Designing a nanobody against a DUF3219 protein

A lone tryptophan sits on a strand of our target, a DUF3219 domain-containing protein from Bacillaceae. The site around it includes a loop lysine, a valine-proline-isoleucine stretch of strand, and a helical surface that mixes glutamates, threonines and hydrophobic side chains. All structures and binding effects here are a prediction model's best guesses, presumably sensible but never measured.

The target sequence: MNTEVWLNKVPIKVFNYKEILDVDAKTLKSVTFDFEVRSEEYHTITTLLYDRTFDVNIPSRQRSFQGEIYNYSTSITNLYEKNQVGIFHLELREIK

The starting nanobody: EVQLVESGGGLVQAGGSLRLSCVASGITIIGGVLAWYRQPPGNERDWVATIYGDRTTYADSVKGRFTVSRDNAKNTLYLQMNSLEPEDTATYYCWDYSRKIWGQGTLVTVSS

This is the structural model for those sequences.
């Protein structure tokens, strides 16, 4: 399922989007998702993630919150050549 | 050195259109995040639009009237502004997210 997540107004096309609810099964705890990063985009994305906290908007889910990086990982890929693509996995926890 | 230079501002009547340009030098815009902001007289700088690849985001106040685009071959960001209103009067700036640099700005004045 494809959706768009805005991190500080930057539109990112994501897949495997999931919401994780708190123990009350009603309150959002975090969101997780994957996105592709091309080798020419790597500097931009790592600079974005360096901020660690973001204004998060997911318009298709009507979500808007302040988020911080709780977890992330990347696929093993060969990004030193042009036209390479990595997969970033990101978990953002809502800041209360 | 890395620079962003805006142009295309001017005086226009309400309902009119303008196209702003932002030429980047010293870096390529490919793979980057670029944005337009505006500063109305006597106010703080407000976000207008962002482009990353072929994906765009817009502030609610300009959605449907403004279109951000880019030309990779010319290393240039554009803002097409239609159906201009006096509230759109501001100095318009381009912003490069990765380098955290602003252009010098171009003034848009919309008269009633």
């Amino acid at each position: 399922m494809n959706t768009e997540v805005w991190l500080n107004k930057v539109p990112i096309k994501v897949f495997n989007y999931k919401e994780i609810l708190d123990v009350d099964a009603k309150t959002l705890k975090s969101v997780t998702f994957d996105f592709e990063v091309r080798s020419e985009e790597y500097h931009t994305i790592t600079t974005l993630l360096y901020d660690r906290t973001f204004d998060v908007n997911i318009p298709s889910r009507q979500r808007s919150f302040q988020g911080e990086i709780y977890n992330y990982s990347t696929s093993i890929t060969n990004l030193y050549e042009k036209n390479q693509v990595g997969i970033f996995h990101l978990e953002l926890r809502e800041i209360k | 050195e890395v620079q962003l230079v805006e142009s295309g501002g001017g005086l226009v009547q309400a309902g009119g259109s303008l196209r702003l340009s932002c030429v980047a030098s010293g870096i390529t815009i490919i793979g980057g995040v670029l944005a337009w902001y505006r500063q109305p007289p006597g106010n703080e700088r407000d976000w207008v639009a962002t482009i990353y690849g072929d994906r765009t985001t817009y502030a609610d106040s300009v959605k449907g009237r403004f279109t951000v685009s880019r030309d990779n071959a010319k290393n240039t960001l554009y803002l097409q502004m239609n159906s201009l209103e006096p509230e759109d009067t501001a100095t318009y700036y381009c912003w490069d997210y990765s380098r955290k640099i602003w252009g010098q700005g171009t003034l848009v004045t919309v008269s009633s």

Numbering is sequential along each chain, with no antibody scheme. Initially, the binder's CDR1 touches target Val10, Glu40 and Thr44, and CDR3 hydrogen bonds to Thr44. CDR2 stretches from that tryptophan, target Trp6, across Pro11 to Glu41 and Ile45. Each round makes substitutions in the parent sequence, meaning the best binder so far.

What happens with G31I in CDR1 and T56W in CDR2? Predicted binding is weaker. Binder Ile31 rests against target Glu40 but lacks the glycine's backbone hydrogen bond to target Thr44, while residue 56 only grazes target Pro11 either way. The lost bond is a plausible cause, though the substitutions are not tested separately.

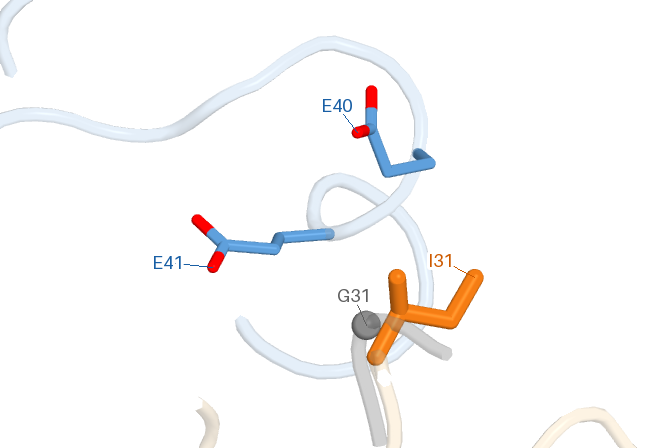
G31I beside target Glu40 and Glu41, with the old side chain in gray, the new in orange and target residues in blue. Dashes in these pictures mark polar contacts in a single prediction; the text goes by what most predictions agree on, which may be fewer bonds.

How does R55S in CDR2 fare? Predicted binding is about the same, so the parent sequence stays. Binder Ser55 still touches target Pro11, giving up arginine's hydrogen bond to that residue's backbone and its contact with target Lys13. Binder Thr50 also leaves target Lys9. A new hydrogen bond from the serine to target Glu4 may offset these losses.

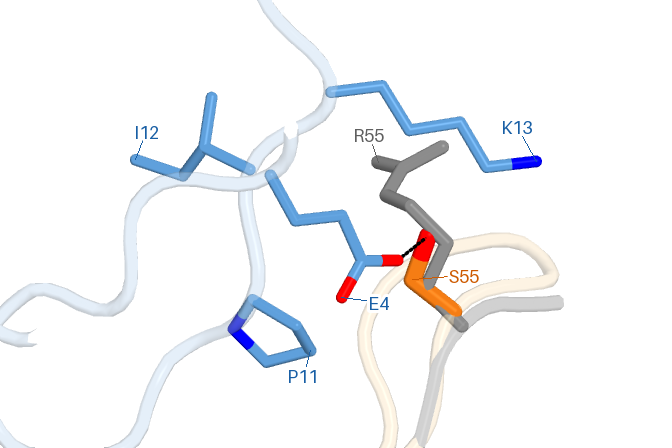
R55S with target Glu4, Pro11, Ile12 and Lys13.

What about T50K, also in CDR2? Predicted binding becomes much weaker. Binder Thr50 lies against target Lys9, so a second lysine might bring crowding and charge repulsion, but the variant has no reliable modelled placement to confirm this.

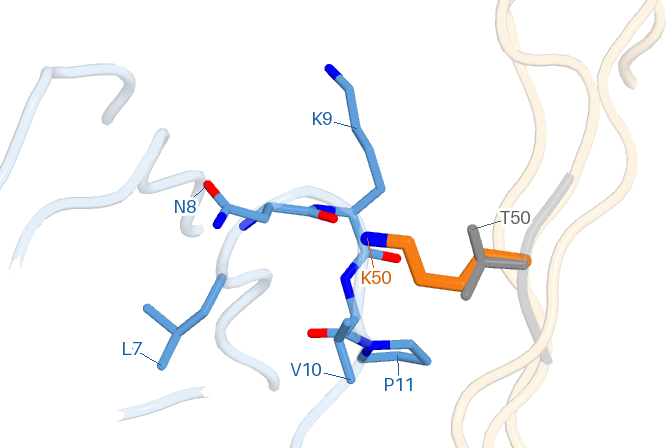
T50K overlaid on the parent's pose, near target Lys9, Val10 and Pro11.

Suppose CDR2 takes T50W and Y52K together? Again, predicted binding is far weaker. The pair adds bulk beside target Lys9 and removes binder Tyr52, which touches target Val10, Pro11, Glu41 and Ile45 and hydrogen bonds to Glu41. Either change could be responsible, and the new complex is too uncertain to interpret.

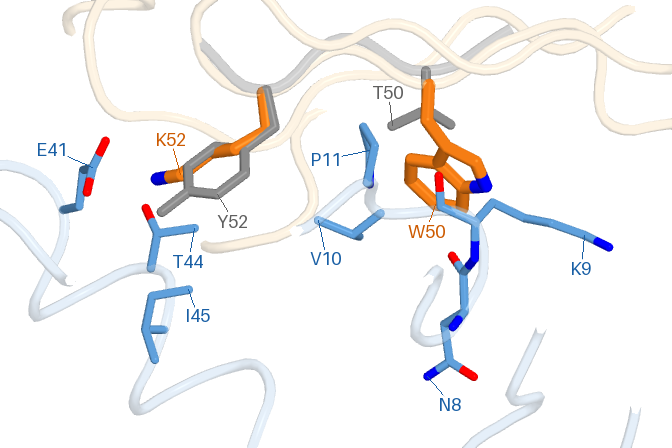
T50W and Y52K overlaid on the parent's pose, near target Lys9, Val10, Glu41 and Ile45.

What does V33I do in CDR1? It makes predicted binding stronger and joins the parent sequence. Binder Ile33 keeps valine's contacts with target Val10 and Thr44 and also reaches Leu48, suggesting that the extra carbon fills a hydrophobic gap between strand and helix. Binder Thr50 and Thr57 gain contacts with target Val10 and Lys9, respectively.

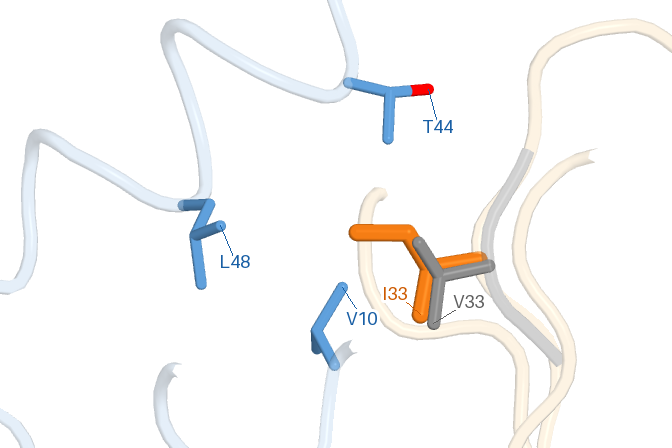
V33I among target Val10, Thr44 and Leu48.

How do two new charges, G31D and Y52R, work out? The pair gives weaker predicted binding. Binder Asp31 forms a salt bridge with target Arg38, and binder Arg52 forms one with target Glu41. However, the tyrosine's contact with target Ile45 disappears, as do the hydrogen bonds from binder Gly31 and Ser98 to target Thr44. The new charge pairs apparently fail to repay such losses.

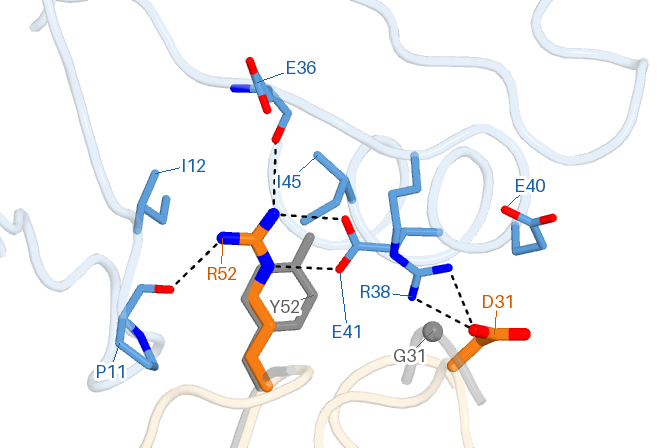
G31D and Y52R with target Pro11, Glu36, Arg38, Glu40 and Glu41.

And G31R alone? Predicted binding is weaker here too. Binder Arg31 makes a salt bridge with target Glu41 but approaches the like charge of target Arg38. All three replacements for Gly31 lose its backbone bond to target Thr44, which suggests that having no side chain lets the loop sit close to the helix.

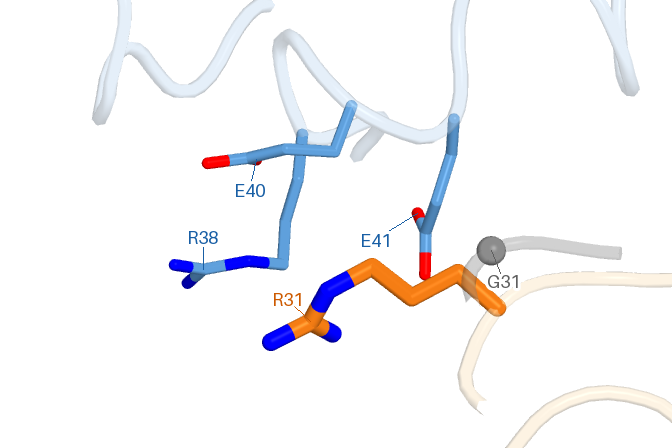
G31R near target Arg38, Glu40 and Glu41.

What follows from R55Y in CDR2 with Y97K in CDR3? Predicted binding turns much weaker. Binder Tyr55 hydrogen bonds to target Lys13 in place of the Pro11 backbone. Binder Lys97 keeps the old ring's contact with target Val10 and adds Leu48. Placing a charge against these hydrophobic residues may be costly, though neither substitution is isolated.

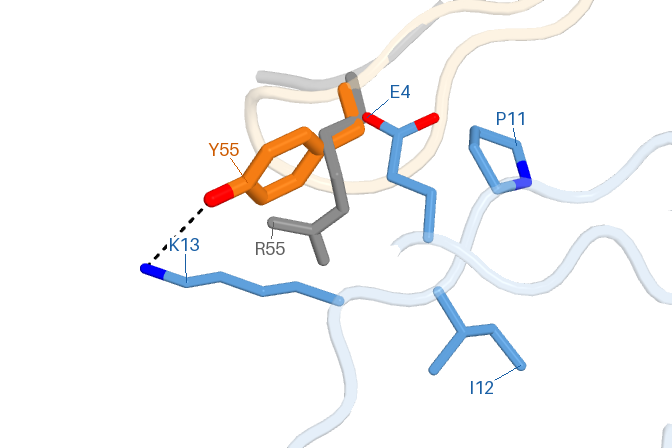
R55Y beside target Glu4, Pro11, Ile12 and Lys13.

What if R55K is paired with K100Y in CDR3? The result is far weaker predicted binding. In the parent sequence, Arg55 bonds to the backbone of target Pro11, and Lys100 only brushes target Asp51. The variant cannot be placed with confidence, so contacts leave the drop unexplained.

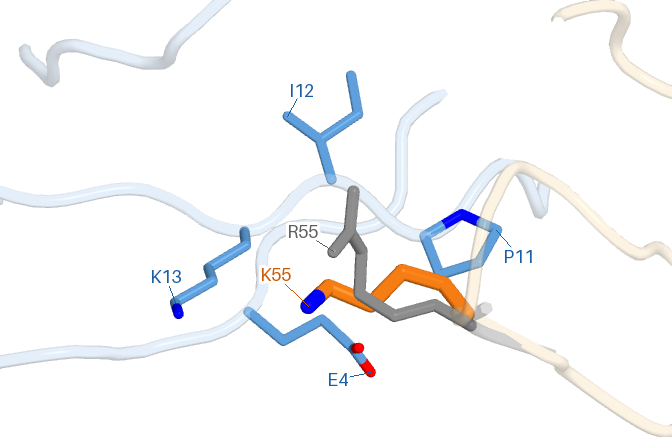
R55K overlaid on the parent's pose, near target Glu4, Pro11 and Lys13.

Where do I33L in CDR1 and T57E in CDR2 lead? They lead to much weaker predicted binding. Binder Leu33 keeps the same partners as isoleucine, but the nanobody sits differently. Its Thr57 touches target Trp6, Lys9 and Pro11 and bonds to the Lys9 backbone, whereas Glu57 ends up at target Thr47. The original spot probably suits a long, charged side chain poorly.

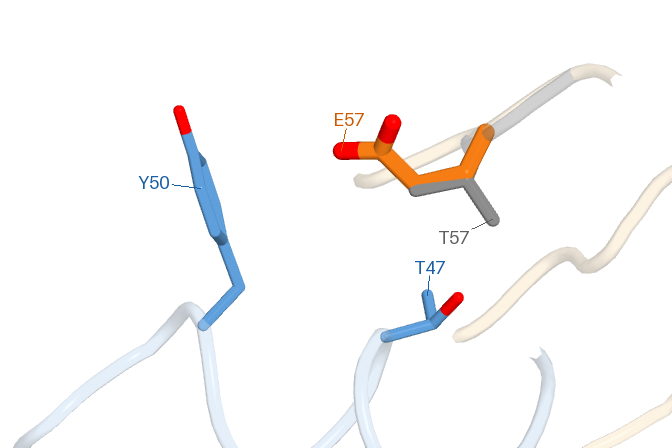
T57E near target Thr47 and Tyr50, with the old binder overlaid on the new pose.

What happens when R55S returns alongside Y97H? Predicted binding is stronger, and both substitutions enter the parent sequence. Binder Ser55 again hydrogen bonds to target Glu4, while the smaller ring at binder position 97 moves from target Val10 to Leu48. Since R55S alone is neutral in an earlier parent, His97 or the combination probably supplies the gain.

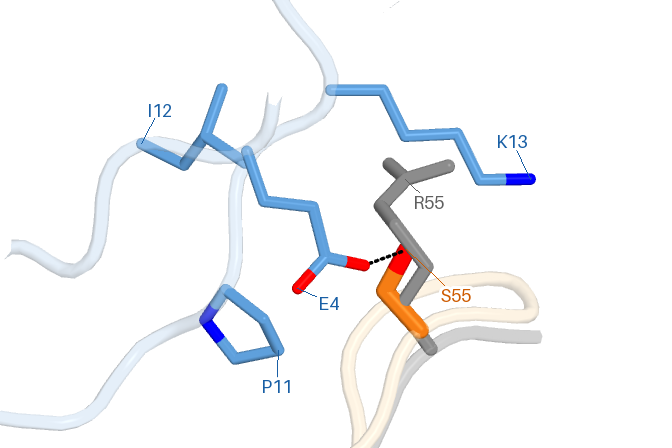
R55S shown with target Glu4, Pro11, Ile12 and Lys13.

How does a larger ring, Y52W, compare? Predicted binding is much weaker. Binder Trp52 still touches target Ile12, Glu41 and Ile45, but loses Val10, Pro11 and the hydrogen bond to Glu41. Tyrosine seems to have the shape to span strand and helix while offering its hydroxyl to the glutamate.

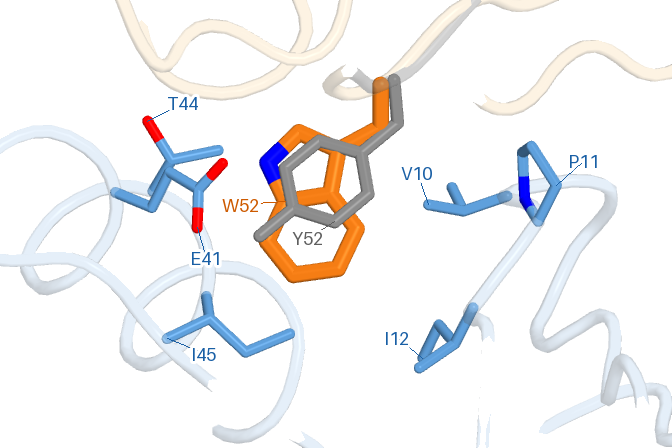
Y52W among target Val10, Pro11, Ile12, Glu41 and Ile45.

What comes of the CDR2 pair T56V and T57S? Predicted binding grows stronger, and both are carried forward. Binder Val56 remains at the fringe, by target Pro11. Binder Ser57 no longer packs against target Lys9 but keeps the bond to its backbone and the contacts with Trp6 and Pro11. The binder's framework Trp47 now reaches target Trp6, and its Thr50 reaches target Pro11. Removing a methyl group may let the surfaces settle closer, though either substitution could contribute.

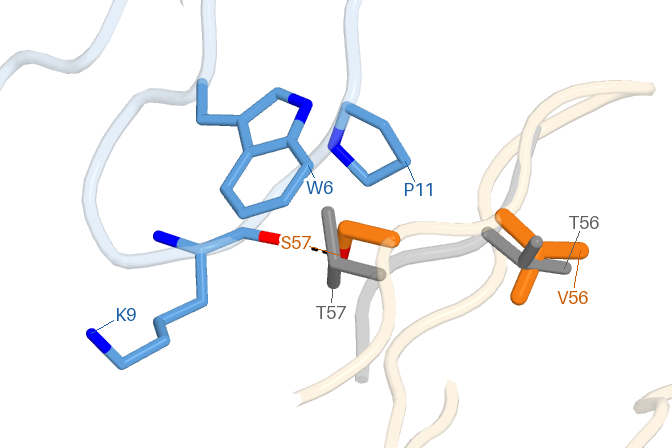
T56V and T57S beside target Trp6, Lys9 and Pro11.

How about I30F in CDR1 with Y52V? This round yields weaker predicted binding. Binder Phe30 meets target Glu40 just as isoleucine does. Binder Val52 touches only target Val10 and Pro11, and binder Ser55 loses its bond to target Glu4. A likely cause is that valine cannot reach the helix as tyrosine does.

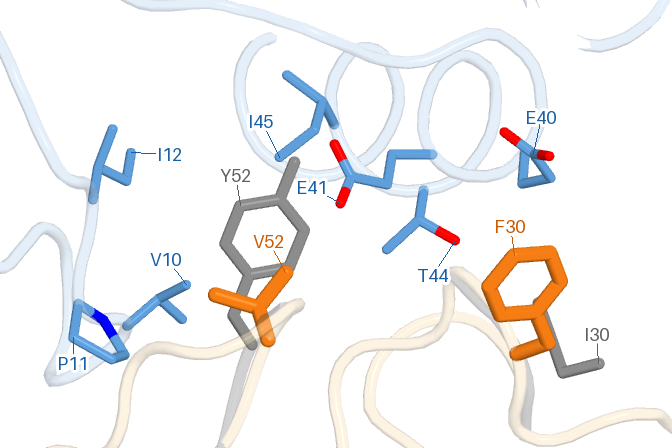
I30F and Y52V with target Val10, Pro11, Glu40, Glu41 and Ile45.

What is the effect of I33V with S57K? Predicted binding ends up far weaker. Binder Val33 gives up target Leu48, binder Lys57 loses the bond to the target Lys9 backbone, and binder Trp47 parts from target Trp6. Both substitutions may hurt, since one undoes an earlier gain and the other puts a long, positive side chain beside a lysine.

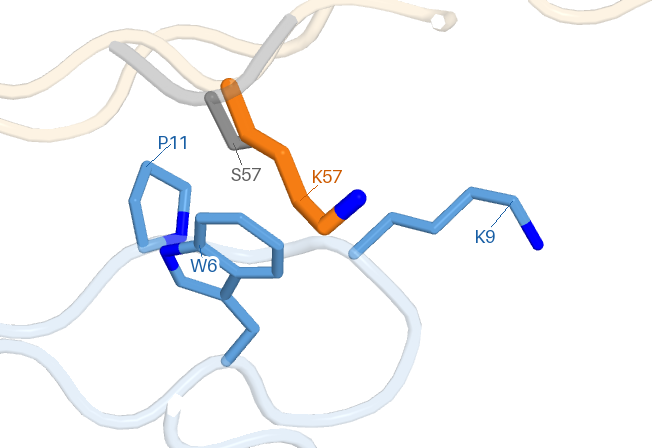
S57K near target Trp6, Lys9 and Pro11.

And an aromatic residue in CDR1, through I33Y? Much weaker predicted binding follows. Binder Tyr33 touches target Val10 and Thr44 but misses Leu48. Binder His97 also loses target Leu48, and binder Ile30 loses target Glu40, as though the ring props the loops away from the helix.

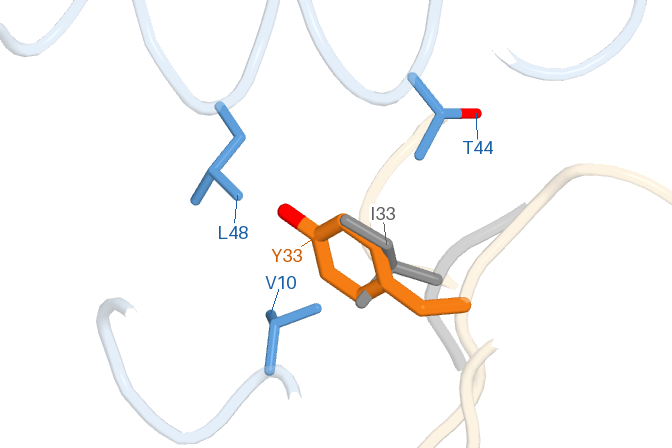
I33Y with target Val10, Thr44 and Leu48.

What does S98I bring to CDR3? Predicted binding is essentially unchanged, and the parent sequence keeps serine. Binder Ser98 by now only skims target Thr44 and Thr47, whereas Ile98 presses against both and against Leu48. Binder Ile33 and His97 lose that leucine, however, so the packing seems merely redistributed.

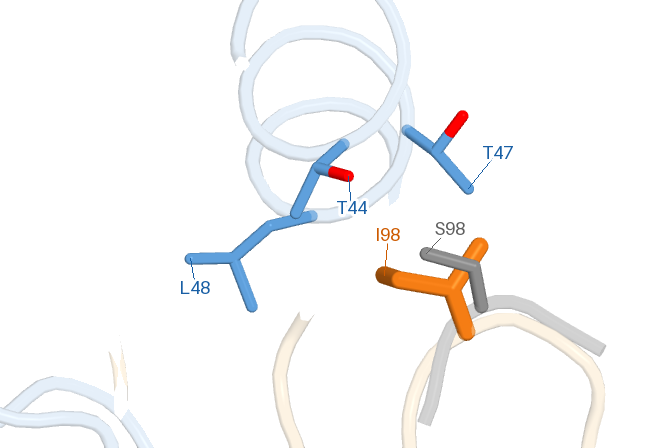
S98I beside target Thr44, Thr47 and Leu48.

How do G53F and Y58M in CDR2 turn out? Predicted binding is weaker. Binder Phe53 lies against target Arg38 and Glu41, where glycine scarcely meets Glu41, and residue 58 stays in marginal contact with target Trp6. Meanwhile binder Tyr52 loses target Val10 and Ile12, and binder Ile30 loses target Glu40. The new ring may be displacing more useful contacts.

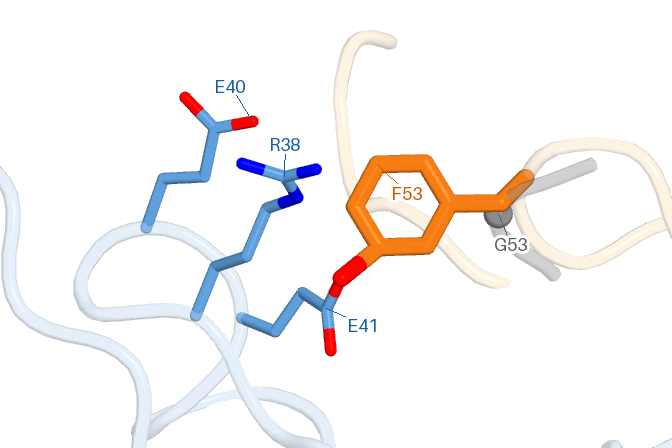
G53F near target Arg38, Glu40 and Glu41.

The best design overall carries V33I, R55S, T56V, T57S and Y97H. Its predicted binding is much stronger than the starting nanobody's, and its interface is modelled with confidence.

Its sequence: EVQLVESGGGLVQAGGSLRLSCVASGITIIGGILAWYRQPPGNERDWVATIYGDSVSYADSVKGRFTVSRDNAKNTLYLQMNSLEPEDTATYYCWDHSRKIWGQGTLVTVSS

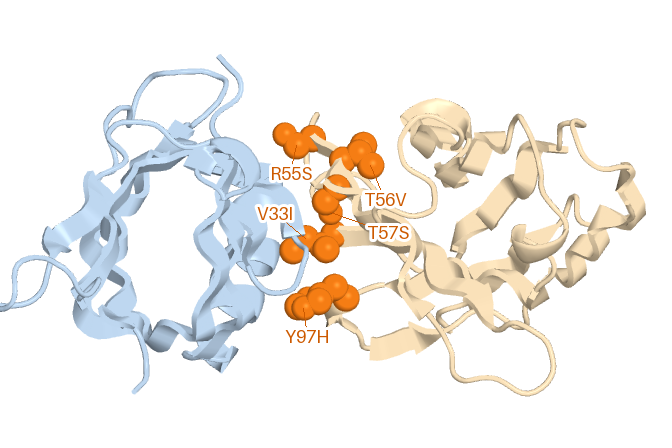
The whole final complex, with the target pale blue, the binder pale orange and side chains that differ from the start as orange spheres.

What, then, does this target want? The predictions favor a binder that spans strand and helix with closely fitting, largely uncharged residues. Toward the helix, they favor binder Gly31 for its backbone bond to target Thr44, and a medium aliphatic side chain, Ile33, between target Val10 and Leu48. Binder Tyr52 links the two surfaces and hydrogen bonds to target Glu41. Toward the strands, they favor small polar binder residues: Thr50 against target Lys9 through Pro11, and Ser57, accompanied by Val56, at the target Lys9 backbone, with binder Trp47 on target Trp6. Binder His97 on target Leu48 and binder Ser55 at target Glu4 are favored as a pair.

The predictions discourage adding a side chain at binder position 31, a bulky ring at 33, a replacement for Tyr52, or long charged residues at 50 and 57. A new salt bridge or extra packing is unlikely to improve predicted binding if it dislodges the contacts that already fit.